Minibinder design against a Prevotella protein-tyrosine-phosphatase

The target is a protein-tyrosine-phosphatase from Prevotella, possibly a single domain of the full protein.

Target sequence: MDKYKEEKEEIKILFICLGNICRSPAANAIMQHLVENEHVAHRFYIDSAGMGNWHVGDLPDRRMREHGAKRNYKIDHIARQFNRNIDFENFDYIVVMDEENYADVCSQAKSVEERGKVLKMCNFFQQYKGQTAVPDPYYGDAKAFDFALDLIEDGCKGLYNSLKKKHNL

Starting binder sequence: MKLTREDFELVQRALRENRTLEDAARALDALIARAEAIGNPSLRELAEQAVGAVLEKRRRERQ

Predicted complex (target, then binder):
Amino acid sequence: MDKYKEEKEEIKILFICLGNICRSPAANAIMQHLVENEHVAHRFYIDSAGMGNWHVGDLPDRRMREHGAKRNYKIDHIARQFNRNIDFENFDYIVVMDEENYADVCSQAKSVEERGKVLKMCNFFQQYKGQTAVPDPYYGDAKAFDFALDLIEDGCKGLYNSLKKKHNL
Amino acid sequence: MKLTREDFELVQRALRENRTLEDAARALDALIARAEAIGNPSLRELAEQAVGAVLEKRRRERQ
Repeated sequence: MDKYKEEKEEIKILFICLGNICRSPAANAIMQHLVENEHVAHRFYIDSAGMGNWHVGDLPDRRMREHGAKRNYKIDHIARQFNRNIDFENFDYIVVMDEENYADVCSQAKSVEERGKVLKMCNFFQQYKGQTAVPDPYYGDAKAFDFALDLIEDGCKGLYNSLKKKHNL
Repeated sequence: MKLTREDFELVQRALRENRTLEDAARALDALIARAEAIGNPSLRELAEQAVGAVLEKRRRERQ
């Protein structure tokens, strides 16, 4: 890789869910794994946050960490809260898991530019095109966690394909 | 003011590398002081939000 490619500004992605312990840290890890496998990790900064603050400072949910580890993902992002004063300025794409997350983030946007950064994971599904959200697995069983991971993998692949075209990766 | 990757990682480290909520809060307070000293109000705000949440969690756990 030549020196000029290393000077390009990073593509910054923030994944959002309610608590930042299940869906968004999984998306963080899955997208990181994907860009590393595509040998373009140097082009990305990937983070995640939650709409709530109940879990700030926590590891991801043990069940999500275990299910992710079976798929060779290291899901280890420590929960933090979304901050509209920081995150809208610092991220190019803010990717939400469901309609409630979308409404919450958009309610904090103060311009068309900020609102335009907010994207739904479901709009990137390729295999699960009828699915309108990544459901919150927190109160579910093992099948709920596996399904959430299936959807997040699908959405991250679609997101990557879109960004590859847009940013000529 | 935009934050660097390193700025976000400082907050992550303060949360991850401290075993107690008290130690995490102290590490975040040190980040707030550093952010004030170098004139980085965005890092200060991110760290302040984190310390507030951590102290509330500590309060709940002591109940």

The site on the target is made largely of loops. It includes a mostly hydrophobic patch at Y45, I86 and F91, nonpolar surface at V56 and I78, a polar stretch around Q81 and N83, and the acidic residues E10 and D58. The 63-residue binder meets it with its N-terminal loop and helices 1 and 3.

All structures here, and all verdicts on binding, are computed rather than measured. Each round mutates the current lead, meaning the best binder so far, and mutations carry forward only when the variant replaces it.

Round 1 introduces D7E, and the binder's predicted hold on the target stays about the same. Neither aspartate nor glutamate makes steady contact from this helix 1 position, so the starting design remains the current lead.

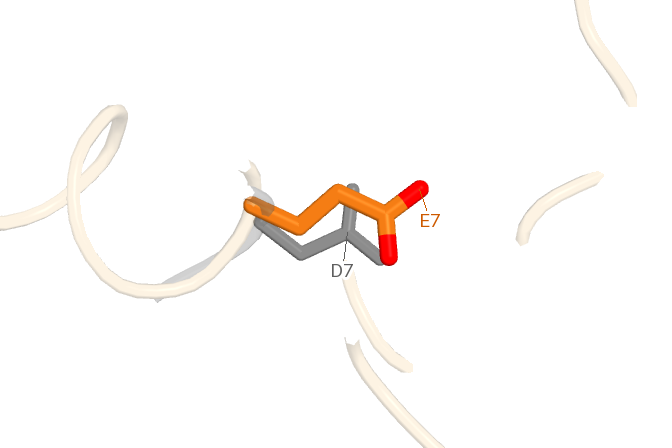
D7E, with the old side chain gray and the new one orange; target residues, blue in close-ups, are too distant to appear. Each close-up shows one of several predicted models, with close polar atoms joined by dashes; the description keeps to bonds found in a majority of the models.

Following K57R and R62A in round 2, predicted affinity increases, and the variant becomes the current lead. On helix 3, arginine keeps the lysine's salt bridge to target D58 and hydrogen bond to the backbone of target V56. Position 62 has no steady contact before or after. The contacts do not explain the gain.

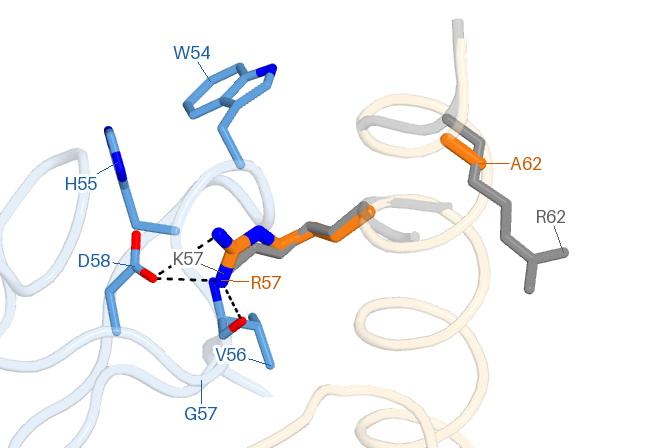
K57R and R62A, with target residues W54 through D58.

For round 3, the modeled complex suggests that S42T with R60W greatly loosens binding. Both lie on helix 3. Threonine rests against target I86, which serine only grazed, and binder L46 joins it there. Tryptophan gives up the arginine's faint contact with target W54. These small shifts do not account for so large a loss.

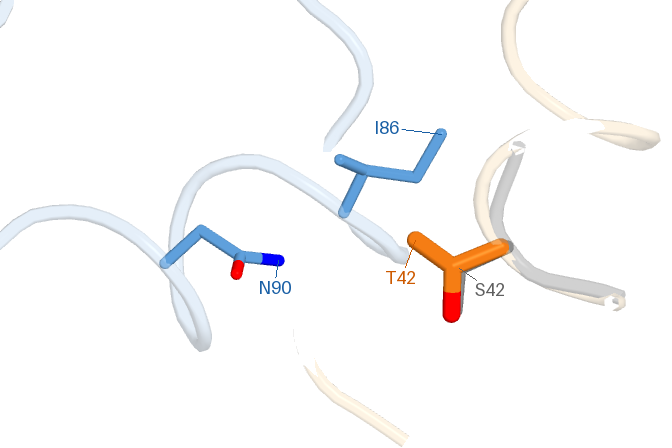
S42T, with target I86 and N90.

The V51A and R57K variant of round 4 is predicted to bind about as well as the current lead, which stays. Position 51 on helix 3 makes no lasting contact either way. Lysine keeps the salt bridge to target D58 but loses the hydrogen bond to target V56, suggesting that this bond is dispensable.

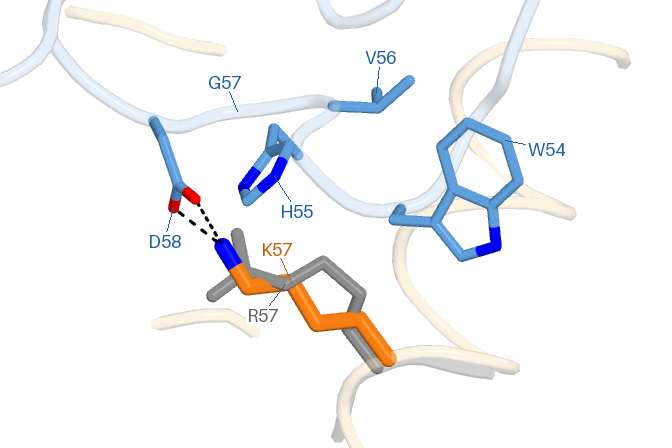
R57K, with the target loop around V56 and D58.

Judged against the current lead, R16V with A53L in round 5 confers much weaker predicted binding, and the binder cannot be placed reliably. In the lead, R16 on helix 1 hydrogen-bonds to the backbone of target D76 and lies against target I78, while binder A53 meets target V56. Valine cannot make that bond and leucine may crowd the loop, so either could be responsible.

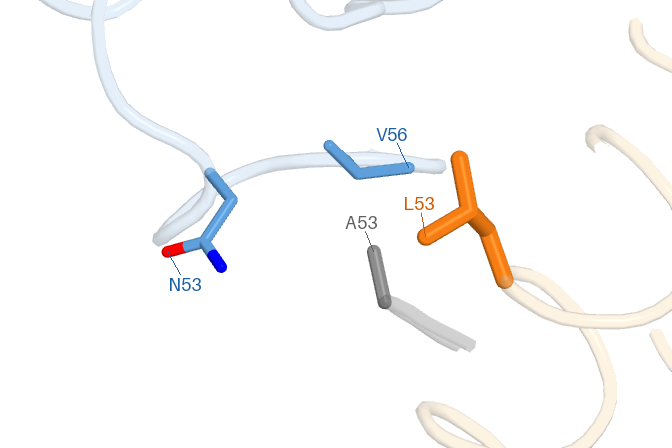
A53L, with target N53 and V56.

In silico, round 6's L3K and A50Y should lower affinity sharply. No dependable binding arrangement emerges. Binder L3, in the N-terminal loop, had touched target I86 and bonded through its backbone to target N90, while A50 on helix 3 only brushed target V56. A charge beside the hydrophobic patch or a bulky ring in limited space could each disrupt the fit.

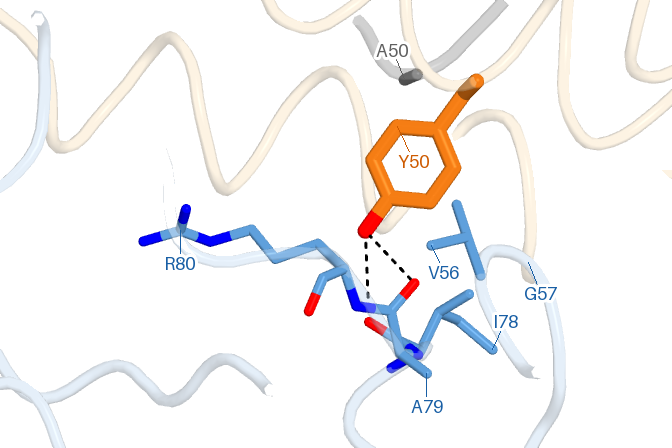
A50Y, with target V56, G57, I78 and R80.

With K2R and L15R present in round 7, the binder's hold is expected to loosen greatly. Binder R2 trades contact with target E89 for salt bridges to target E9 and D92 and a bond to the N90 backbone, but sits near target K12. On helix 1, L15 had rested on target G57 and I78; arginine keeps I78 but brings its charge close to target R80. Binder F8 and Q12 also lose contacts. Repulsion and poorer packing may outweigh the new salt bridges.

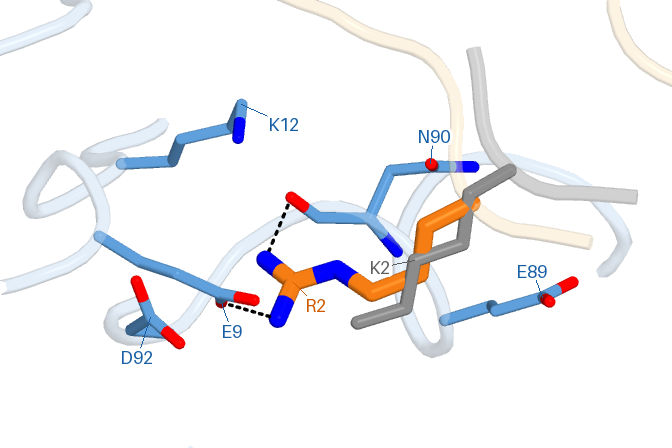
K2R, with target E9, K12, E89, N90 and D92.

After L15S and Q49L in round 8, computed affinity falls steeply. Serine still touches target I78 but no longer G57. Binder Q49, on helix 3, had hydrogen-bonded to target Q81, N83 and the F82 backbone, whereas leucine merely leans on Q81. Gains elsewhere, including a salt bridge from binder R16 to target D76, apparently cannot compensate.

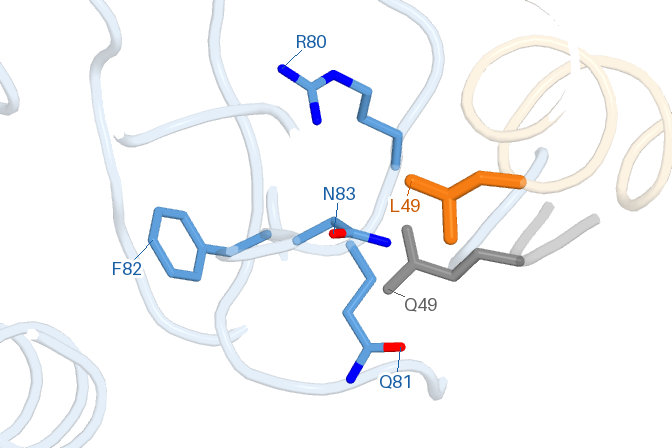
Q49L, with target residues R80 through N83.

The round 9 model suggests that R16W loosens binding greatly. Tryptophan lies against target L59 and I78, but the arginine's hydrogen bond to the backbone of target D76 is gone. Since this mutation stands alone, added nonpolar contact seems a poor substitute for a long, charged hydrogen-bond donor here.

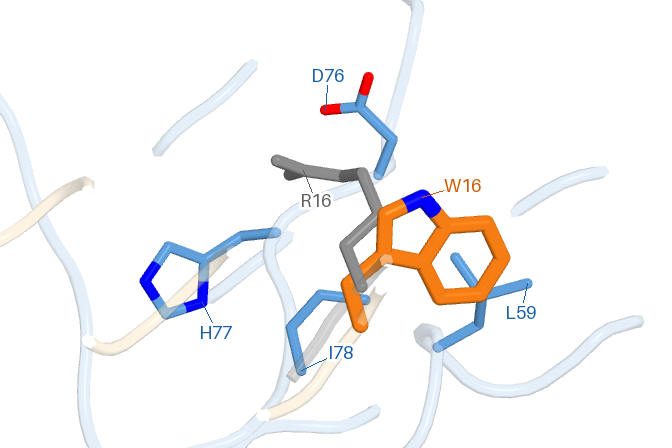
R16W, with target L59, D76, H77 and I78.

Round 10's Q12M and R16L variant is predicted to bind far worse, and its placement is uncertain. In the lead, Q12 on helix 1 nestles against target H77 and I78, hydrogen-bonding to the former and to the backbone of the latter. Methionine cannot reproduce those bonds, nor leucine the bond to target D76, which plausibly unseats the helix.

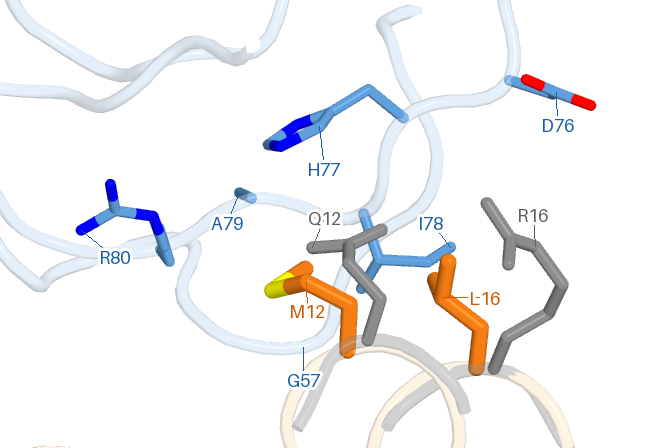
Q12M and R16L laid onto the earlier design's pose, with target D76, H77 and I78.

Compared with the current lead, Q49T in round 11 gives diminished predicted binding. Threonine still touches and hydrogen-bonds to target N83, but the bonds to target Q81 and F82 disappear. Polarity alone appears insufficient, and glutamine's extra reach probably matters.

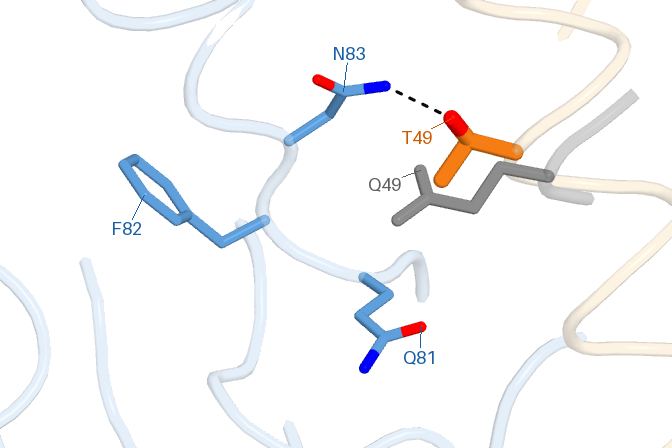
Q49T, with target Q81, F82 and N83.

By computation, S42N and R57K in round 12 should lower affinity. Asparagine makes fuller contact with target I86 than serine did, and lysine again keeps target D58 while losing the bond to V56. Because R57K was tolerated in round 4, S42N is the likelier cause, though it is not tested alone.

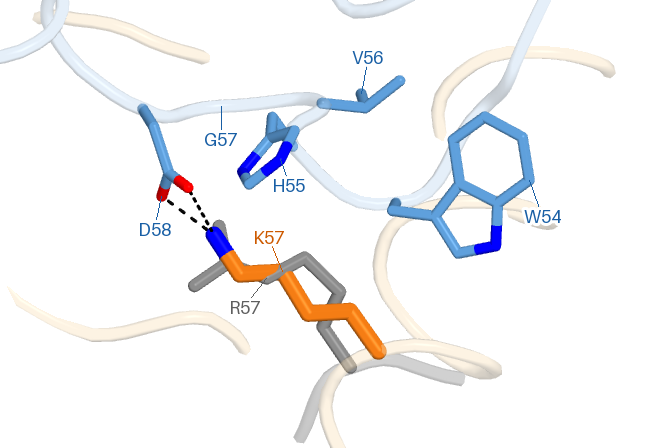
R57K, with target W54, V56 and D58.

With R19S and R57K in round 13, the binder's modeled hold tightens, making this the current lead. Loop position 19 has no steady contact in either form. This time lysine bonds to the backbones of target W54 and V56 while retaining the D58 salt bridge. Binder V54 gains contact with target V56, and binder L15 leaves target G57. Earlier R57K variants brought no gain, so R19S may help indirectly, but its effect is not isolated.

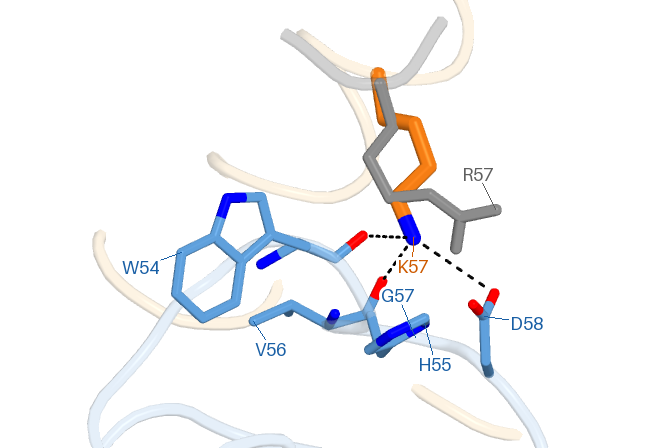
R57K, with the target loop from W54 to D58.

Following L15V in round 14, predicted affinity drops sharply. Valine still meets target I78, but binder M1 and K2 lose target E89, and binder Q49 shifts a hydrogen bond from the backbone of target F82 to that of Q81. The shorter, beta-branched side chain, less suited to a helix, may alter how the whole binder sits.

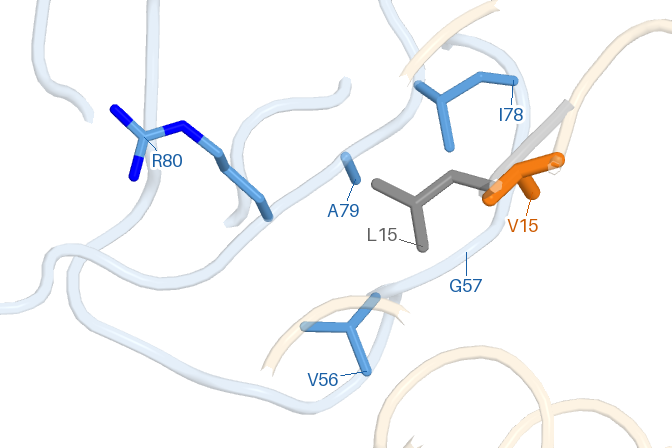
L15V, with target V56, G57, I78 and R80.

Modeling in round 15 suggests that F8R severely weakens binding, leaving no trustworthy pose. Binder F8, on helix 1, had fitted among target Y45, I86, N90 and F91. Arginine would put a charge into this largely hydrophobic pocket, where shedding its water is probably costly.

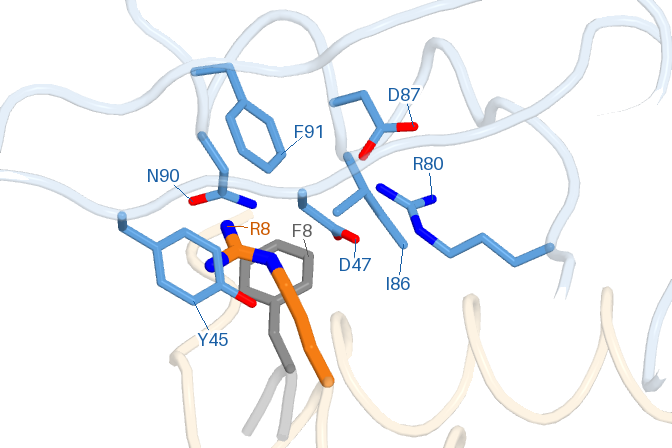
F8R, with target Y45, I86, N90 and F91.

The L46F variant of round 16 is predicted to bind better and becomes the current lead. From helix 3, leucine scarcely reached target R80 and I86, whereas phenylalanine settles against both. The larger ring appears to fill spare room, enough to offset lost contacts between binder E45 and target I86 and between binder Q49 and target F82.

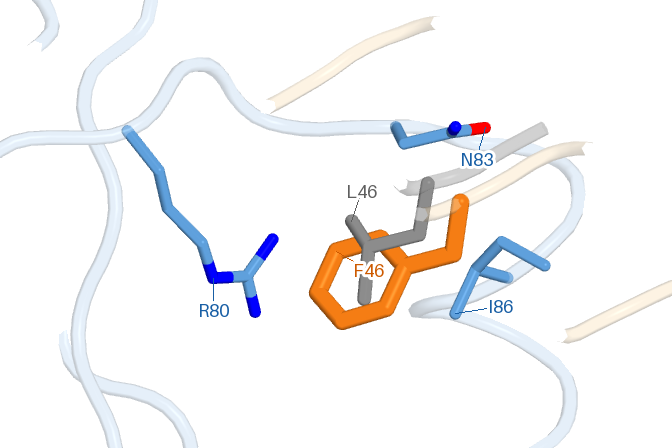
L46F, with target R80, N83 and I86.

Set against the current lead, F8I with E9F in round 17 confers greatly diminished predicted binding, with no reliable docking arrangement. Isoleucine is hydrophobic but probably cannot span the pocket between target Y45 and F91 as the ring did. Binder E9 only skimmed target Y45, although its replacement may contribute too.

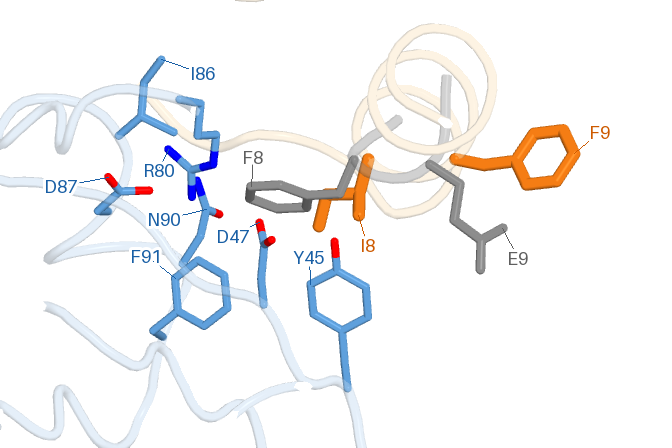
F8I and E9F, with target Y45, I86, N90 and F91.

In silico, R16I and E45Q in round 18 should reduce affinity. Isoleucine loses the bond to target D76 and most of the contact with target I78. On helix 3, glutamine gives up the glutamate's hydrogen bond and packing with target N85 and only grazes target N83. Either loss could explain the decline.

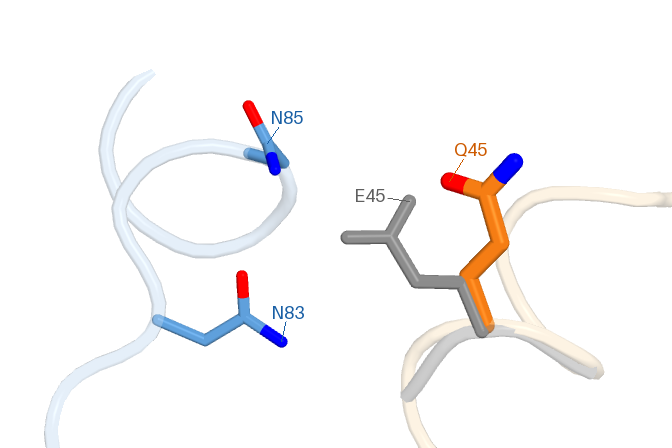
E45Q, with target N83 and N85.

With R5P and R16Y in round 19, the binder's hold is predicted to loosen greatly, and its position becomes uncertain. Binder R5, in the N-terminal loop, had formed a salt bridge with target E10, bonded to the backbone of target F44 and lain against target Y45. Proline offers neither polar interaction, and tyrosine may not preserve the bond to target D76. Their effects cannot be separated.

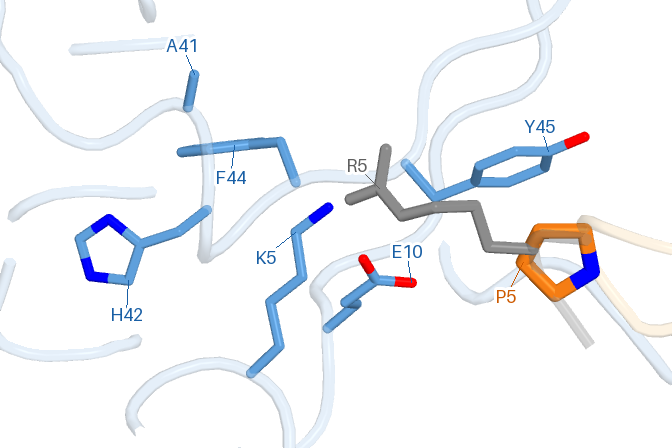
R5P, with target E10, F44 and Y45.

The best design is the lead from round 16, which has a confidently modeled interface and is predicted to bind far better than the start. It carries R19S, L46F and R62A, with position 57 back at lysine.

Final binder sequence: MKLTREDFELVQRALRENSTLEDAARALDALIARAEAIGNPSLREFAEQAVGAVLEKRRREAQ

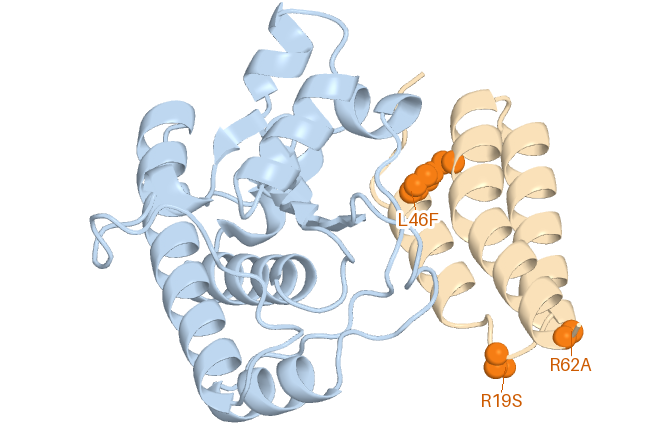
The final complex, with the target pale blue, the binder pale orange and side chains that differ from the start as orange spheres.

The predictions favor a binder with aromatic rings at the hydrophobic patch: F8 among target Y45, I86 and F91, and F46 against target R80 and I86. They also favor leucine at binder position 15, against target I78. Around these belong long polar side chains that can reach the target's backbone: R5 to target F44 and the E10 side chain, Q12 to target H77 and I78, R16 to target D76, and Q49 to the target's Q81 to N83 stretch. Either lysine or arginine at binder position 57 pairs with target D58.

The clearest predicted liabilities in the binder are arginine at 8, valine at 15, tryptophan at 16 and a shortened side chain at 49, and every variant that replaces R16 fares worse. With less certainty, the paired mutations argue for keeping L3 and E45, keeping positions 42, 50 and 53 small, and avoiding positive charge beside target K12 and R80.